# Reshaping a minibinder against a type II secretion system F family protein

An isoleucine near the end of the target chain offered a hydrophobic foothold in a helical site rich in charged residues. The target was a type II secretion system F family protein from an Armatimonadota bacterium, possibly a single domain of it.

Target: MTVSPTELDDFTRAFSSRVDSGESLTAVLGTLATTATNPTLSQAAADLVNDLRGGATLSQGMAKHPSVFDDEYRTVIRRGEATGRLDDALRILA

Starting 65-residue binder: MSEEEFEFFKALAIYLYRRFGNVSPEKYRERIEKMDAEEVIEELRKLFKNHGSEEDLEELMRKVR

Structure prediction before any mutation:
């Protein structure tokens, strides 16, 4: 089961838009887990919620899903986390 | 440019080429990985100019530096 580039793009745009509107990461990812039609994306989003609640960073959680979030995607996210600009990182990826 | 900034800009260039390019991911990753910092920034300028705004790149560089 794979995630297409279009599915990831749609996911990332929705992620970026909701973060820009001020929603928390766990709220946004929880919504994306329920609205994503691809079950691999839905499960990855649900897992990310659990990881964040457990104290992991977003990039750490994404590393568990390398078939969805490749090394380049995660490198951009990790930089956003390190600089306190995750919203900018998501906007770049969208 | 710090090593972390350099790695970030390389990853960004590879990501944008994959999204917008018509070439093998393997070939453009190999090409980007061989570039120095000035070459990577110039490549990003081309990508932003062709697919967006060069102003967006300048803003990003200010935020990362």
């Amino acid at each position: 089961m794979t995630v297409s580039p279009t599915e990831l793009d749609d996911f990332t745009r929705a992620f970026s838009s909701r973060v820009d509107s001020g929603e928390s990461l766990t709220a946004v990812l929880g919504t994306l887990a329920t609205t994503a039609t691809n079950p691999t994306l839905s499960q990855a989003a649900a897992d990310l919620v659990n990881d964040l609640r457990g104290g992991a960073t977003l990039s750490q959680g994404m590393a568990k899903h390398p078939s969805v979030f490749d090394d380049e995607y995660r490198t951009v996210i990790r930089r956003g986390e390190a600089t306190g600009r995750l919203d900018d990182a998501l906007r770049i990826l969208a | 440019m710090s090593e972390e900034e350099f790695e970030f800009f390389k990853a960004l260039a590879i990501y944008l080429y994959r999204r917008f390019g018509n070439v093998s991911p393997e070939k453009y990753r190999e090409r980007i990985e061989k570039m120095d910092a000035e070459e990577v920034i110039e490549e990003l300028r081309k990508l932003f100019k062709n697919h967006g705004s060069e102003e967006d790149l300048e803003e990003l560089m200010r935020k990362v530096r």

All structures and outcomes here were computed, not measured. Each step altered the incumbent, the best design so far. Residues numbered 70 and above belong to the target, and lower ones to the binder unless stated otherwise.

## Step 1: glutamate 5 to aspartate

Glu5, in the binder's first helix, grazed the target's Arg79. The replacement was a predicted loss and was dropped. The variant could not be placed reliably, and so faint an original contact explained little.

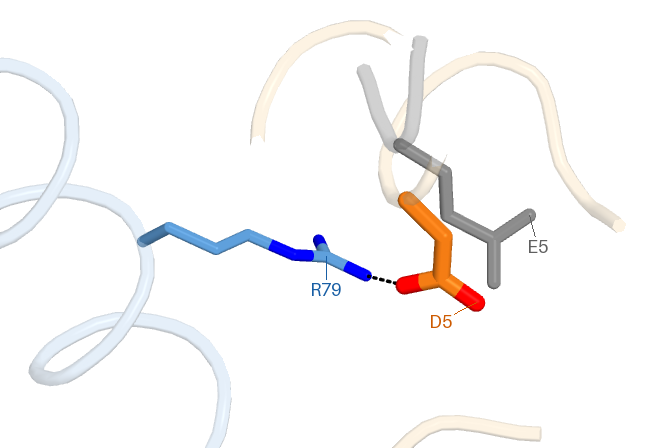
Glutamate 5 to aspartate near Arg79, with the old side chain gray, the new one orange and target residues blue. Here and below, any dashes link polar atoms that lie close in one sampled model; a bond that most other predictions lack is treated as absent in the text.

## Step 2: glutamate 7 to arginine, alanine 11 to glutamine

In the same helix, Glu7 brushed Thr75, while Ala11 rested against Glu72 and Thr75. The calculation strongly disfavored the pair, which was discarded. No dependable binding geometry emerged. Glutamine may have crowded the target helix, but the charge reversal could also have been responsible.

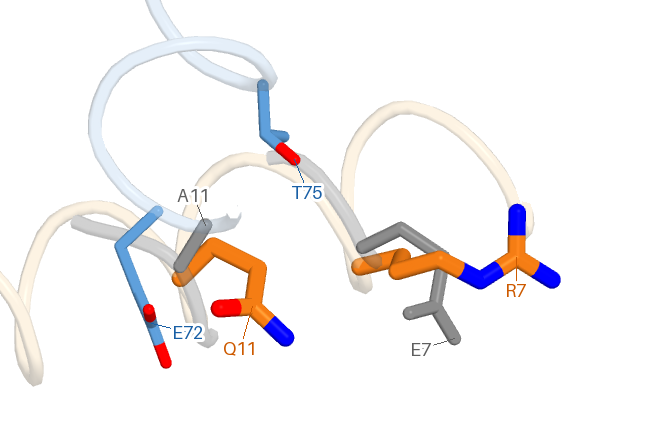
Glutamate 7 to arginine and alanine 11 to glutamine, with Glu72 and Thr75.

## Step 3: glutamate 4 to methionine, alanine 11 to glycine

Glu4 lay at the fringe of Arg79, and Ala11 met Glu72 and Thr75. This variant was a much poorer predicted binder and was set aside. Its placement was uncertain. Glycine removes a methyl group and loosens helices, which may have mattered, though methionine's share was unknown.

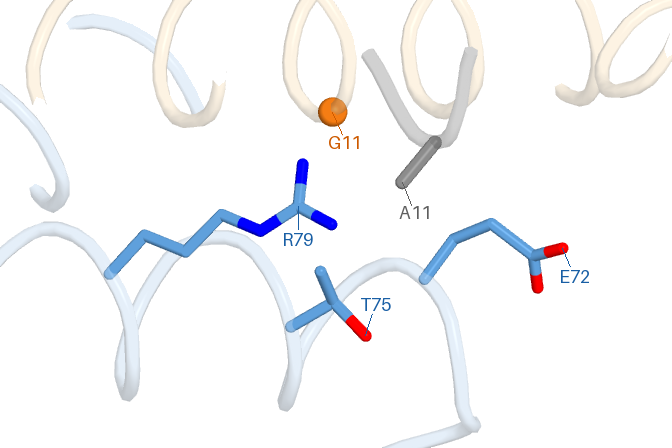
Alanine 11 to glycine, with Glu72, Thr75 and Arg79.

## Step 4: leucine 12 to isoleucine

Leu12, in the first helix, leaned on the target's Ile92. The replacement brought a large predicted gain and became the incumbent.

Ile12 kept that contact, but the binder shifted. Glu5 formed a salt bridge with Arg85, and Glu7 lay along Arg79 and paired with its charge. Phe8 left Val76, and Ala11 and Ile14 left Glu72. Isoleucine branches closer to the backbone than leucine, and that shape probably reseated the helix where its acids could reach the arginines.

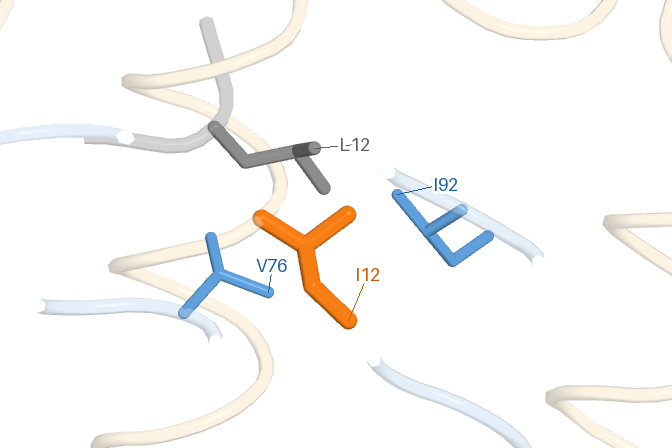
Leucine 12 to isoleucine, with Val76 and Ile92.

## Step 5: phenylalanine 8 to tyrosine, glutamate 59 to glutamine

Phe8 nestled among Arg79, Gly80, Arg85, Asp88 and Ala89. Glu59, in the fourth helix, sat near the like-charged Asp88. The result was a large predicted loss, so the incumbent stayed.

Tyr8 hydrogen-bonded to the backbone of Ala89 but lost Asp88, Gln59 made no lasting contact, and Phe48 left Ile92. The hydroxyl may have fitted poorly in this pocket despite its new bond.

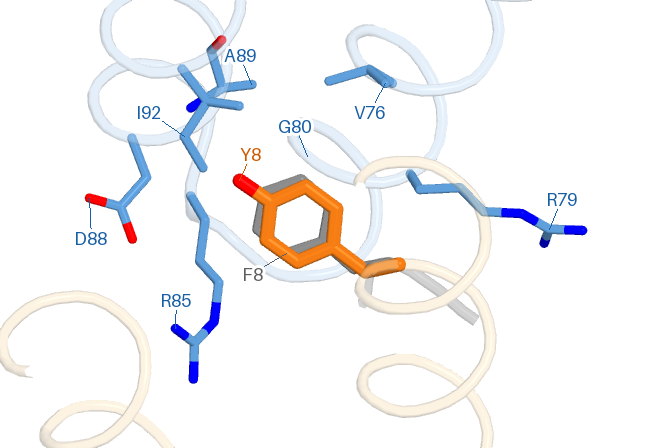
Phenylalanine 8 to tyrosine, with the pocket around Arg79, Gly80 and Ala89.

## Step 6: tyrosine 15 to leucine, leucine 60 to alanine

Tyr15, in the first helix, touched Glu72, Val76 and Leu93 and hydrogen-bonded to the Leu93 backbone. The backbone of Leu60, in the fourth helix, bonded to Arg85. The calculation was essentially indifferent, and the incumbent remained.

The binder shifted, leaving Leu15 with only Glu72 and placing Ala60 against Asp88 and Ile92. Glu5 and Glu7 lost their salt bridges, perhaps offset by Phe8 reaching Val76 and Ile92.

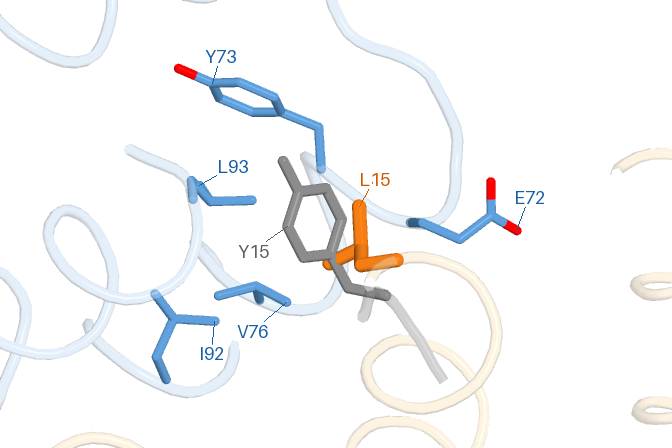
Tyrosine 15 to leucine, with Glu72, Val76 and Leu93.

## Step 7: phenylalanine 8 to leucine, tyrosine 15 to lysine

Phe8 occupied the pocket by Gly80, and Tyr15 spanned Glu72, Val76 and Leu93. The pair was heavily disfavored by the calculation and abandoned. No trustworthy complex resulted, possibly because both broad aromatic surfaces vanished together.

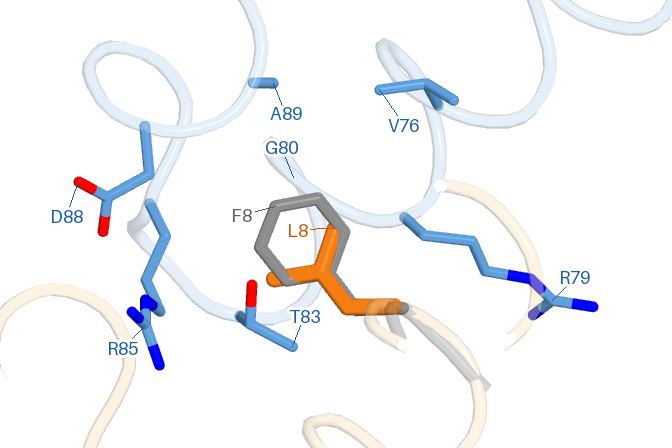
Phenylalanine 8 to leucine, laid onto the earlier design's pose, with Arg79, Gly80 and Ala89.

## Step 8: arginine 18 to lysine, lysine 63 to arginine

Arg18, in the first helix, formed salt bridges with Asp70 and Glu72. Lys63, in the fourth, paired with Asp87 and Asp88 while lying against the like-charged Arg85. This was a better predicted binder, and both replacements were carried forward.

Both residues kept their charge and their partners, so the contacts did not explain the gain. A subtler fit to either acidic patch was possible.

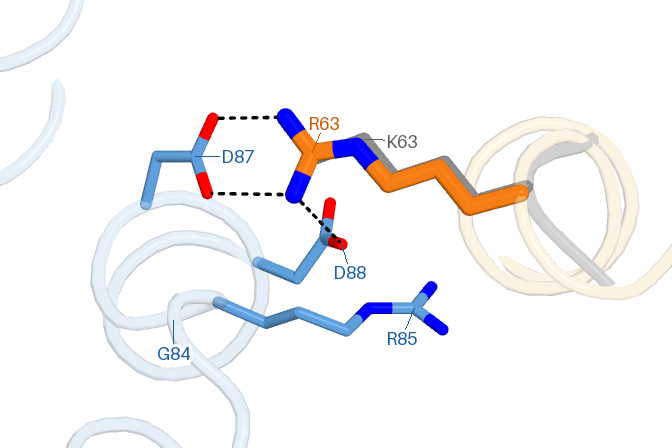
Lysine 63 to arginine, with Gly84, Arg85, Asp87 and Asp88.

## Step 9: serine 53 to methionine, leucine 57 to phenylalanine

Neither Ser53 nor Leu57, both in the fourth helix, touched the target consistently. The calculation favored the pair, making it the new incumbent. Met53 and Phe57 also stayed clear of the target. The benefit may have come from firmer packing within the binder.

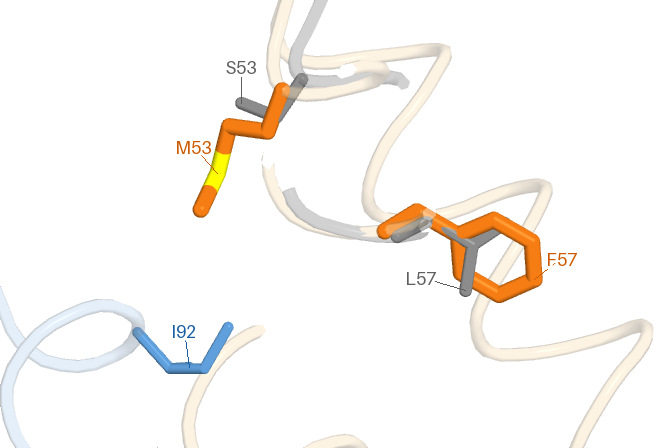
Serine 53 to methionine and leucine 57 to phenylalanine, with Ile92.

## Step 10: leucine 60 to aspartate, valine 64 to alanine

Leu60 now rested on Asp88 while keeping its backbone bond to Arg85, which Val64, in the binder's tail, skimmed. A large predicted loss ruled the pair out.

Asp60 and Asp56 gained salt bridges with Arg91, and Ala64 still skimmed Arg85. However, Asp60 also sat beside Asp88, and the cost of crowding charges there may have outweighed the new pairings.

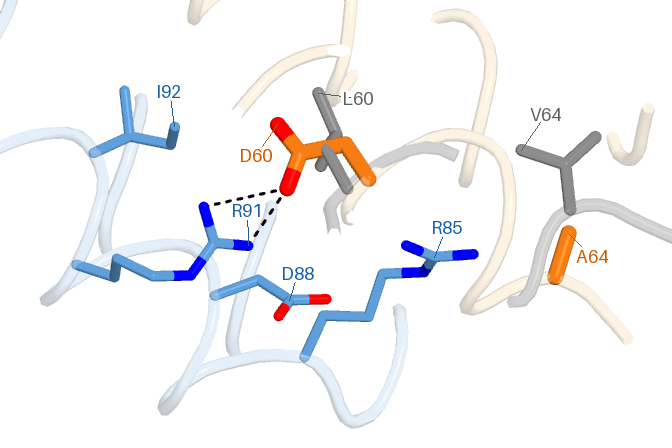
Leucine 60 to aspartate and valine 64 to alanine, with Arg85, Asp88 and Arg91.

## Step 11: leucine 60 to isoleucine, arginine 63 to leucine

Leu60 contacted Arg85 and Asp88. Arg63 paired with Asp87 and Asp88 and, in this incumbent, hydrogen-bonded to the Gly84 backbone. The calculation strongly disfavored the variant, and it was dropped.

The binder moved, bringing Ile60 against Ile92. Leu63 touched Arg85 and Asp88 but could form no salt bridges, Glu7 lost Arg79, and Glu5 traded Arg85 for Arg79. The lost charge pairing plausibly contributed.

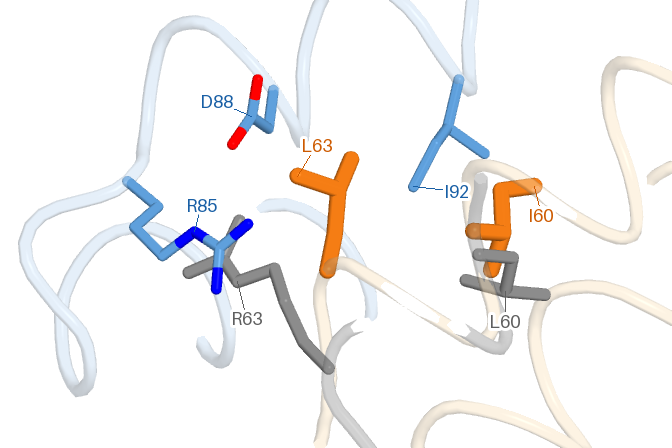
Arginine 63 to leucine and leucine 60 to isoleucine, with the old binder laid onto the new pose, near Arg85, Asp88 and Ile92.

## Step 12: isoleucine 12 to phenylalanine, leucine 60 to glutamine

Ile12 sat against Ile92, and Leu60 against Asp88. The variant was a far poorer predicted binder and was not kept. Its orientation was unresolved. The ring may have been too bulky at position 12, or glutamine too polar at 60.

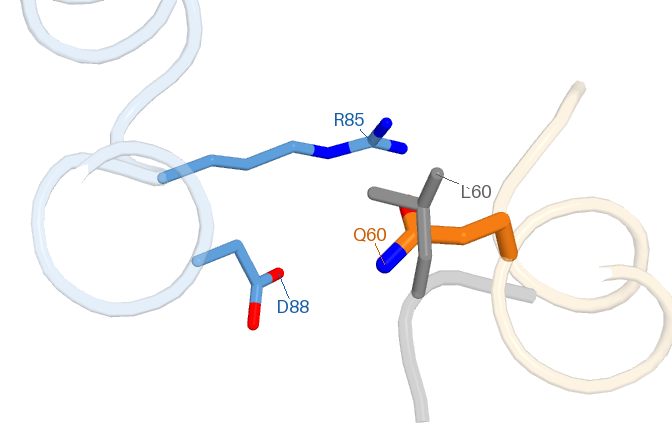
Leucine 60 to glutamine, with Arg85 and Asp88.

## Step 13: tyrosine 15 to glutamine, glutamate 59 to lysine

Tyr15 covered Glu72, Tyr73, Val76 and Leu93, while Glu59 neighbored Asp88. The predicted loss was large, and the incumbent stood.

Gln15 lost Tyr73 and the bond to Leu93, and Arg19 lost its salt bridge with the target's Asp9. Lys59 approached Arg91, apparently exchanging one repulsion for another. Either replacement could have been costly.

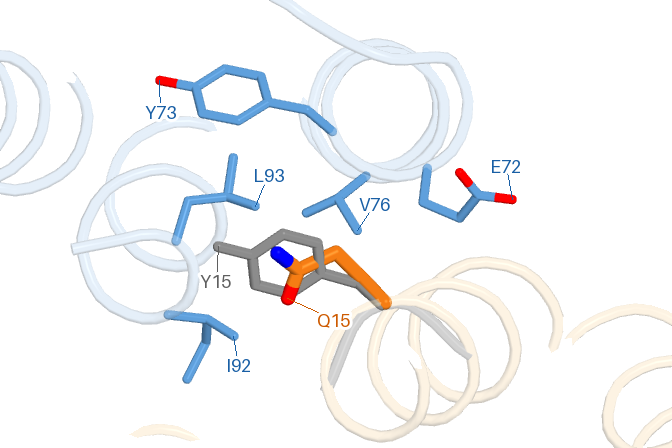
Tyrosine 15 to glutamine, with Glu72, Tyr73, Val76 and Leu93.

## Step 14: glutamate 4 to aspartate, aspartate 56 to leucine

Glu4 lightly touched Ala82 and Thr83, and Asp56, in the fourth helix, just reached Arg91. The prediction hardly changed, so neither replacement was retained. Asp4 remained peripheral, while Leu56 settled against Arg91 and Ile92. Extra contact at this rim seemed to add little.

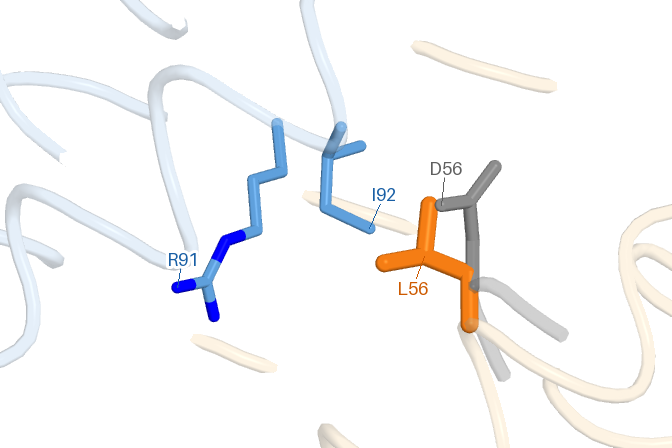
Aspartate 56 to leucine, with Arg91 and Ile92.

## Step 15: phenylalanine 8 to tryptophan, arginine 63 to glutamine

Phe8 filled the pocket by Gly80, and Arg63 engaged Gly84, Arg85, Asp87 and Asp88. The pair was sharply disfavored by the calculation and discarded.

Trp8 kept the pocket contacts and added Val76, including a hydrogen bond to its backbone. Gln63 retained only Arg85. As in step 11, the missing salt bridges were a likely cost, though the larger ring may also have strained the fit.

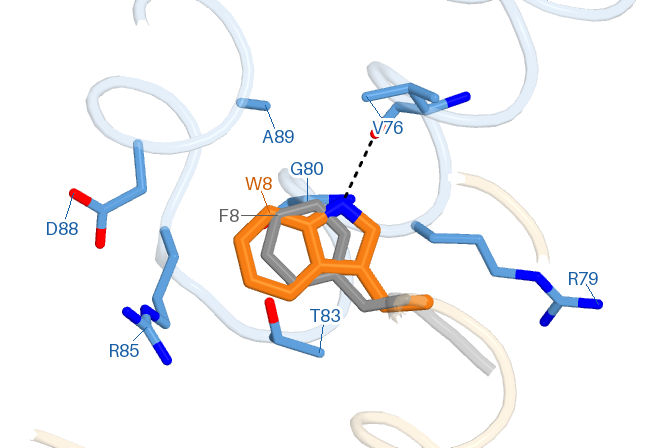
Phenylalanine 8 to tryptophan, with Val76, Arg79, Gly80 and Ala89.

## Step 16: phenylalanine 48 to tyrosine, aspartate 56 to glutamate

Phe48, in the third helix, pressed on Ile92, and Asp56 grazed Arg91. This poorer predicted binder did not displace the incumbent. Tyr48 scarcely reached Ile92, and Glu56 had no stable partner. Thinner hydrophobic cover over Ile92 may have been the cause.

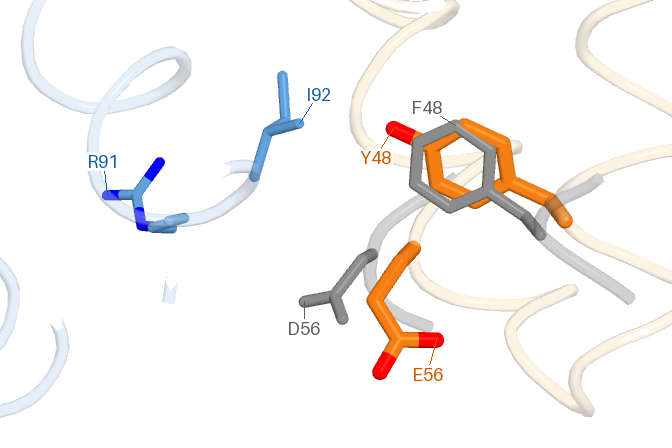
Phenylalanine 48 to tyrosine and aspartate 56 to glutamate, with Arg91 and Ile92.

## Step 17: alanine 11 to serine, tyrosine 15 to arginine

Ala11 fitted against Thr75 and Val76, and Tyr15 stretched from Glu72 to Leu93. A large predicted loss followed, and both replacements were dropped.

Ser11 touched Arg79 instead. Arg15 kept Val76 and Leu93 as neighbors but lost the backbone bond. It formed a salt bridge with Asp70 while Lys18 lost its own, so that pairing was merely transferred. Polar groups probably suited the surface around Val76 poorly.

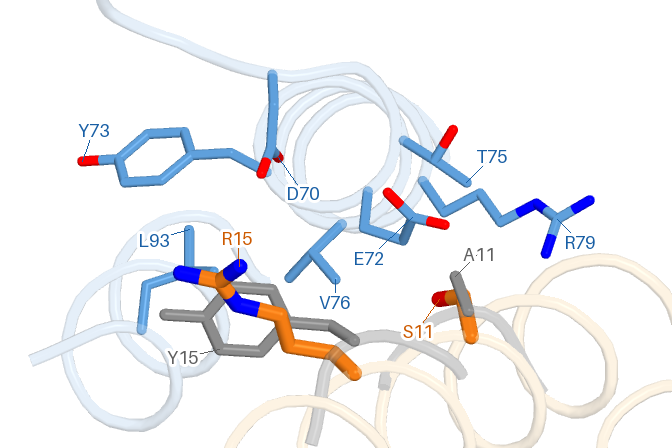
Tyrosine 15 to arginine and alanine 11 to serine, with Asp70, Thr75, Val76 and Leu93.

## Step 18: leucine 60 to lysine

Leu60 lay on Asp88, its backbone bonded to Arg85. The calculation strongly disfavored the replacement, leaving the incumbent in place.

Lys60 touched Asp88 and Ile92 but came close to the positive Arg91. The backbone bond disappeared, and Arg63 no longer rested on Arg85. With step 10, this suggested that either charge was awkward between an acid and a base.

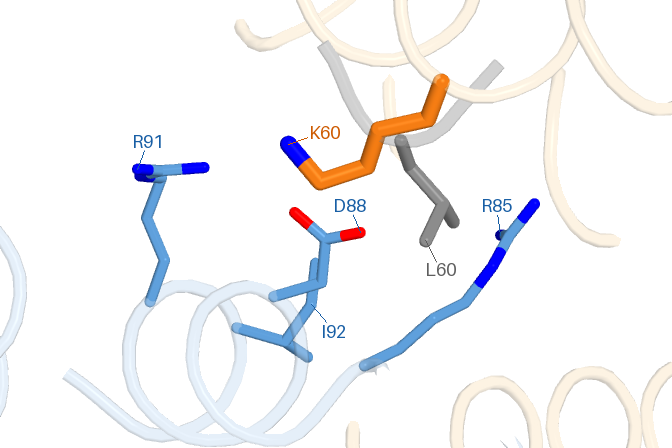
Leucine 60 to lysine, with Arg85, Asp88, Arg91 and Ile92.

## What the predictions favored

The best design came from step 9 and carried Ile12, Lys18, Met53, Phe57 and Arg63. It was a far better predicted binder than the start, with a confidently modelled interface.

Final binder: MSEEEFEFFKAIAIYLYKRFGNVSPEKYRERIEKMDAEEVIEELRKLFKNHGMEEDFEELMRRVR

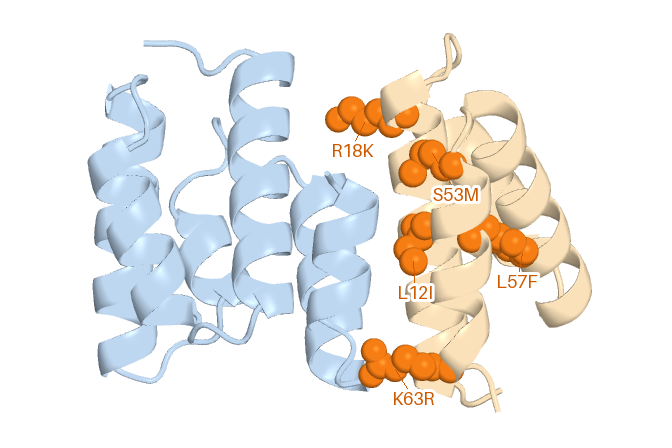
The final complex, with the target pale blue, the binder pale orange and side chains that differ from the start as orange spheres.

The predictions favored a hydrophobic center: Ile12 and Phe48 against the target's Ile92, Phe8 in the pocket by Gly80, and a small Ala11 against Thr75 and Val76. Tyr15 added a hydrogen bond to the Leu93 backbone, although leucine there was tolerated alongside Ala60.

Around that center, they favored complementary charges. Glu5 and Glu7 met Arg85 and Arg79, Lys18 and Arg29 met the acidic patch around Glu72, Arg19 met the target's Asp9, and Arg63 met Asp87 and Asp88. Met53 and Phe57, favored as a pair, acted from outside the interface.

The predictions argued against charge at position 60, a neutral residue at 63, other side chains at 8 or 11, and lysine, arginine or glutamine at 15. Apart from lysine at 60, those warnings came from paired replacements, so individual blame remained uncertain.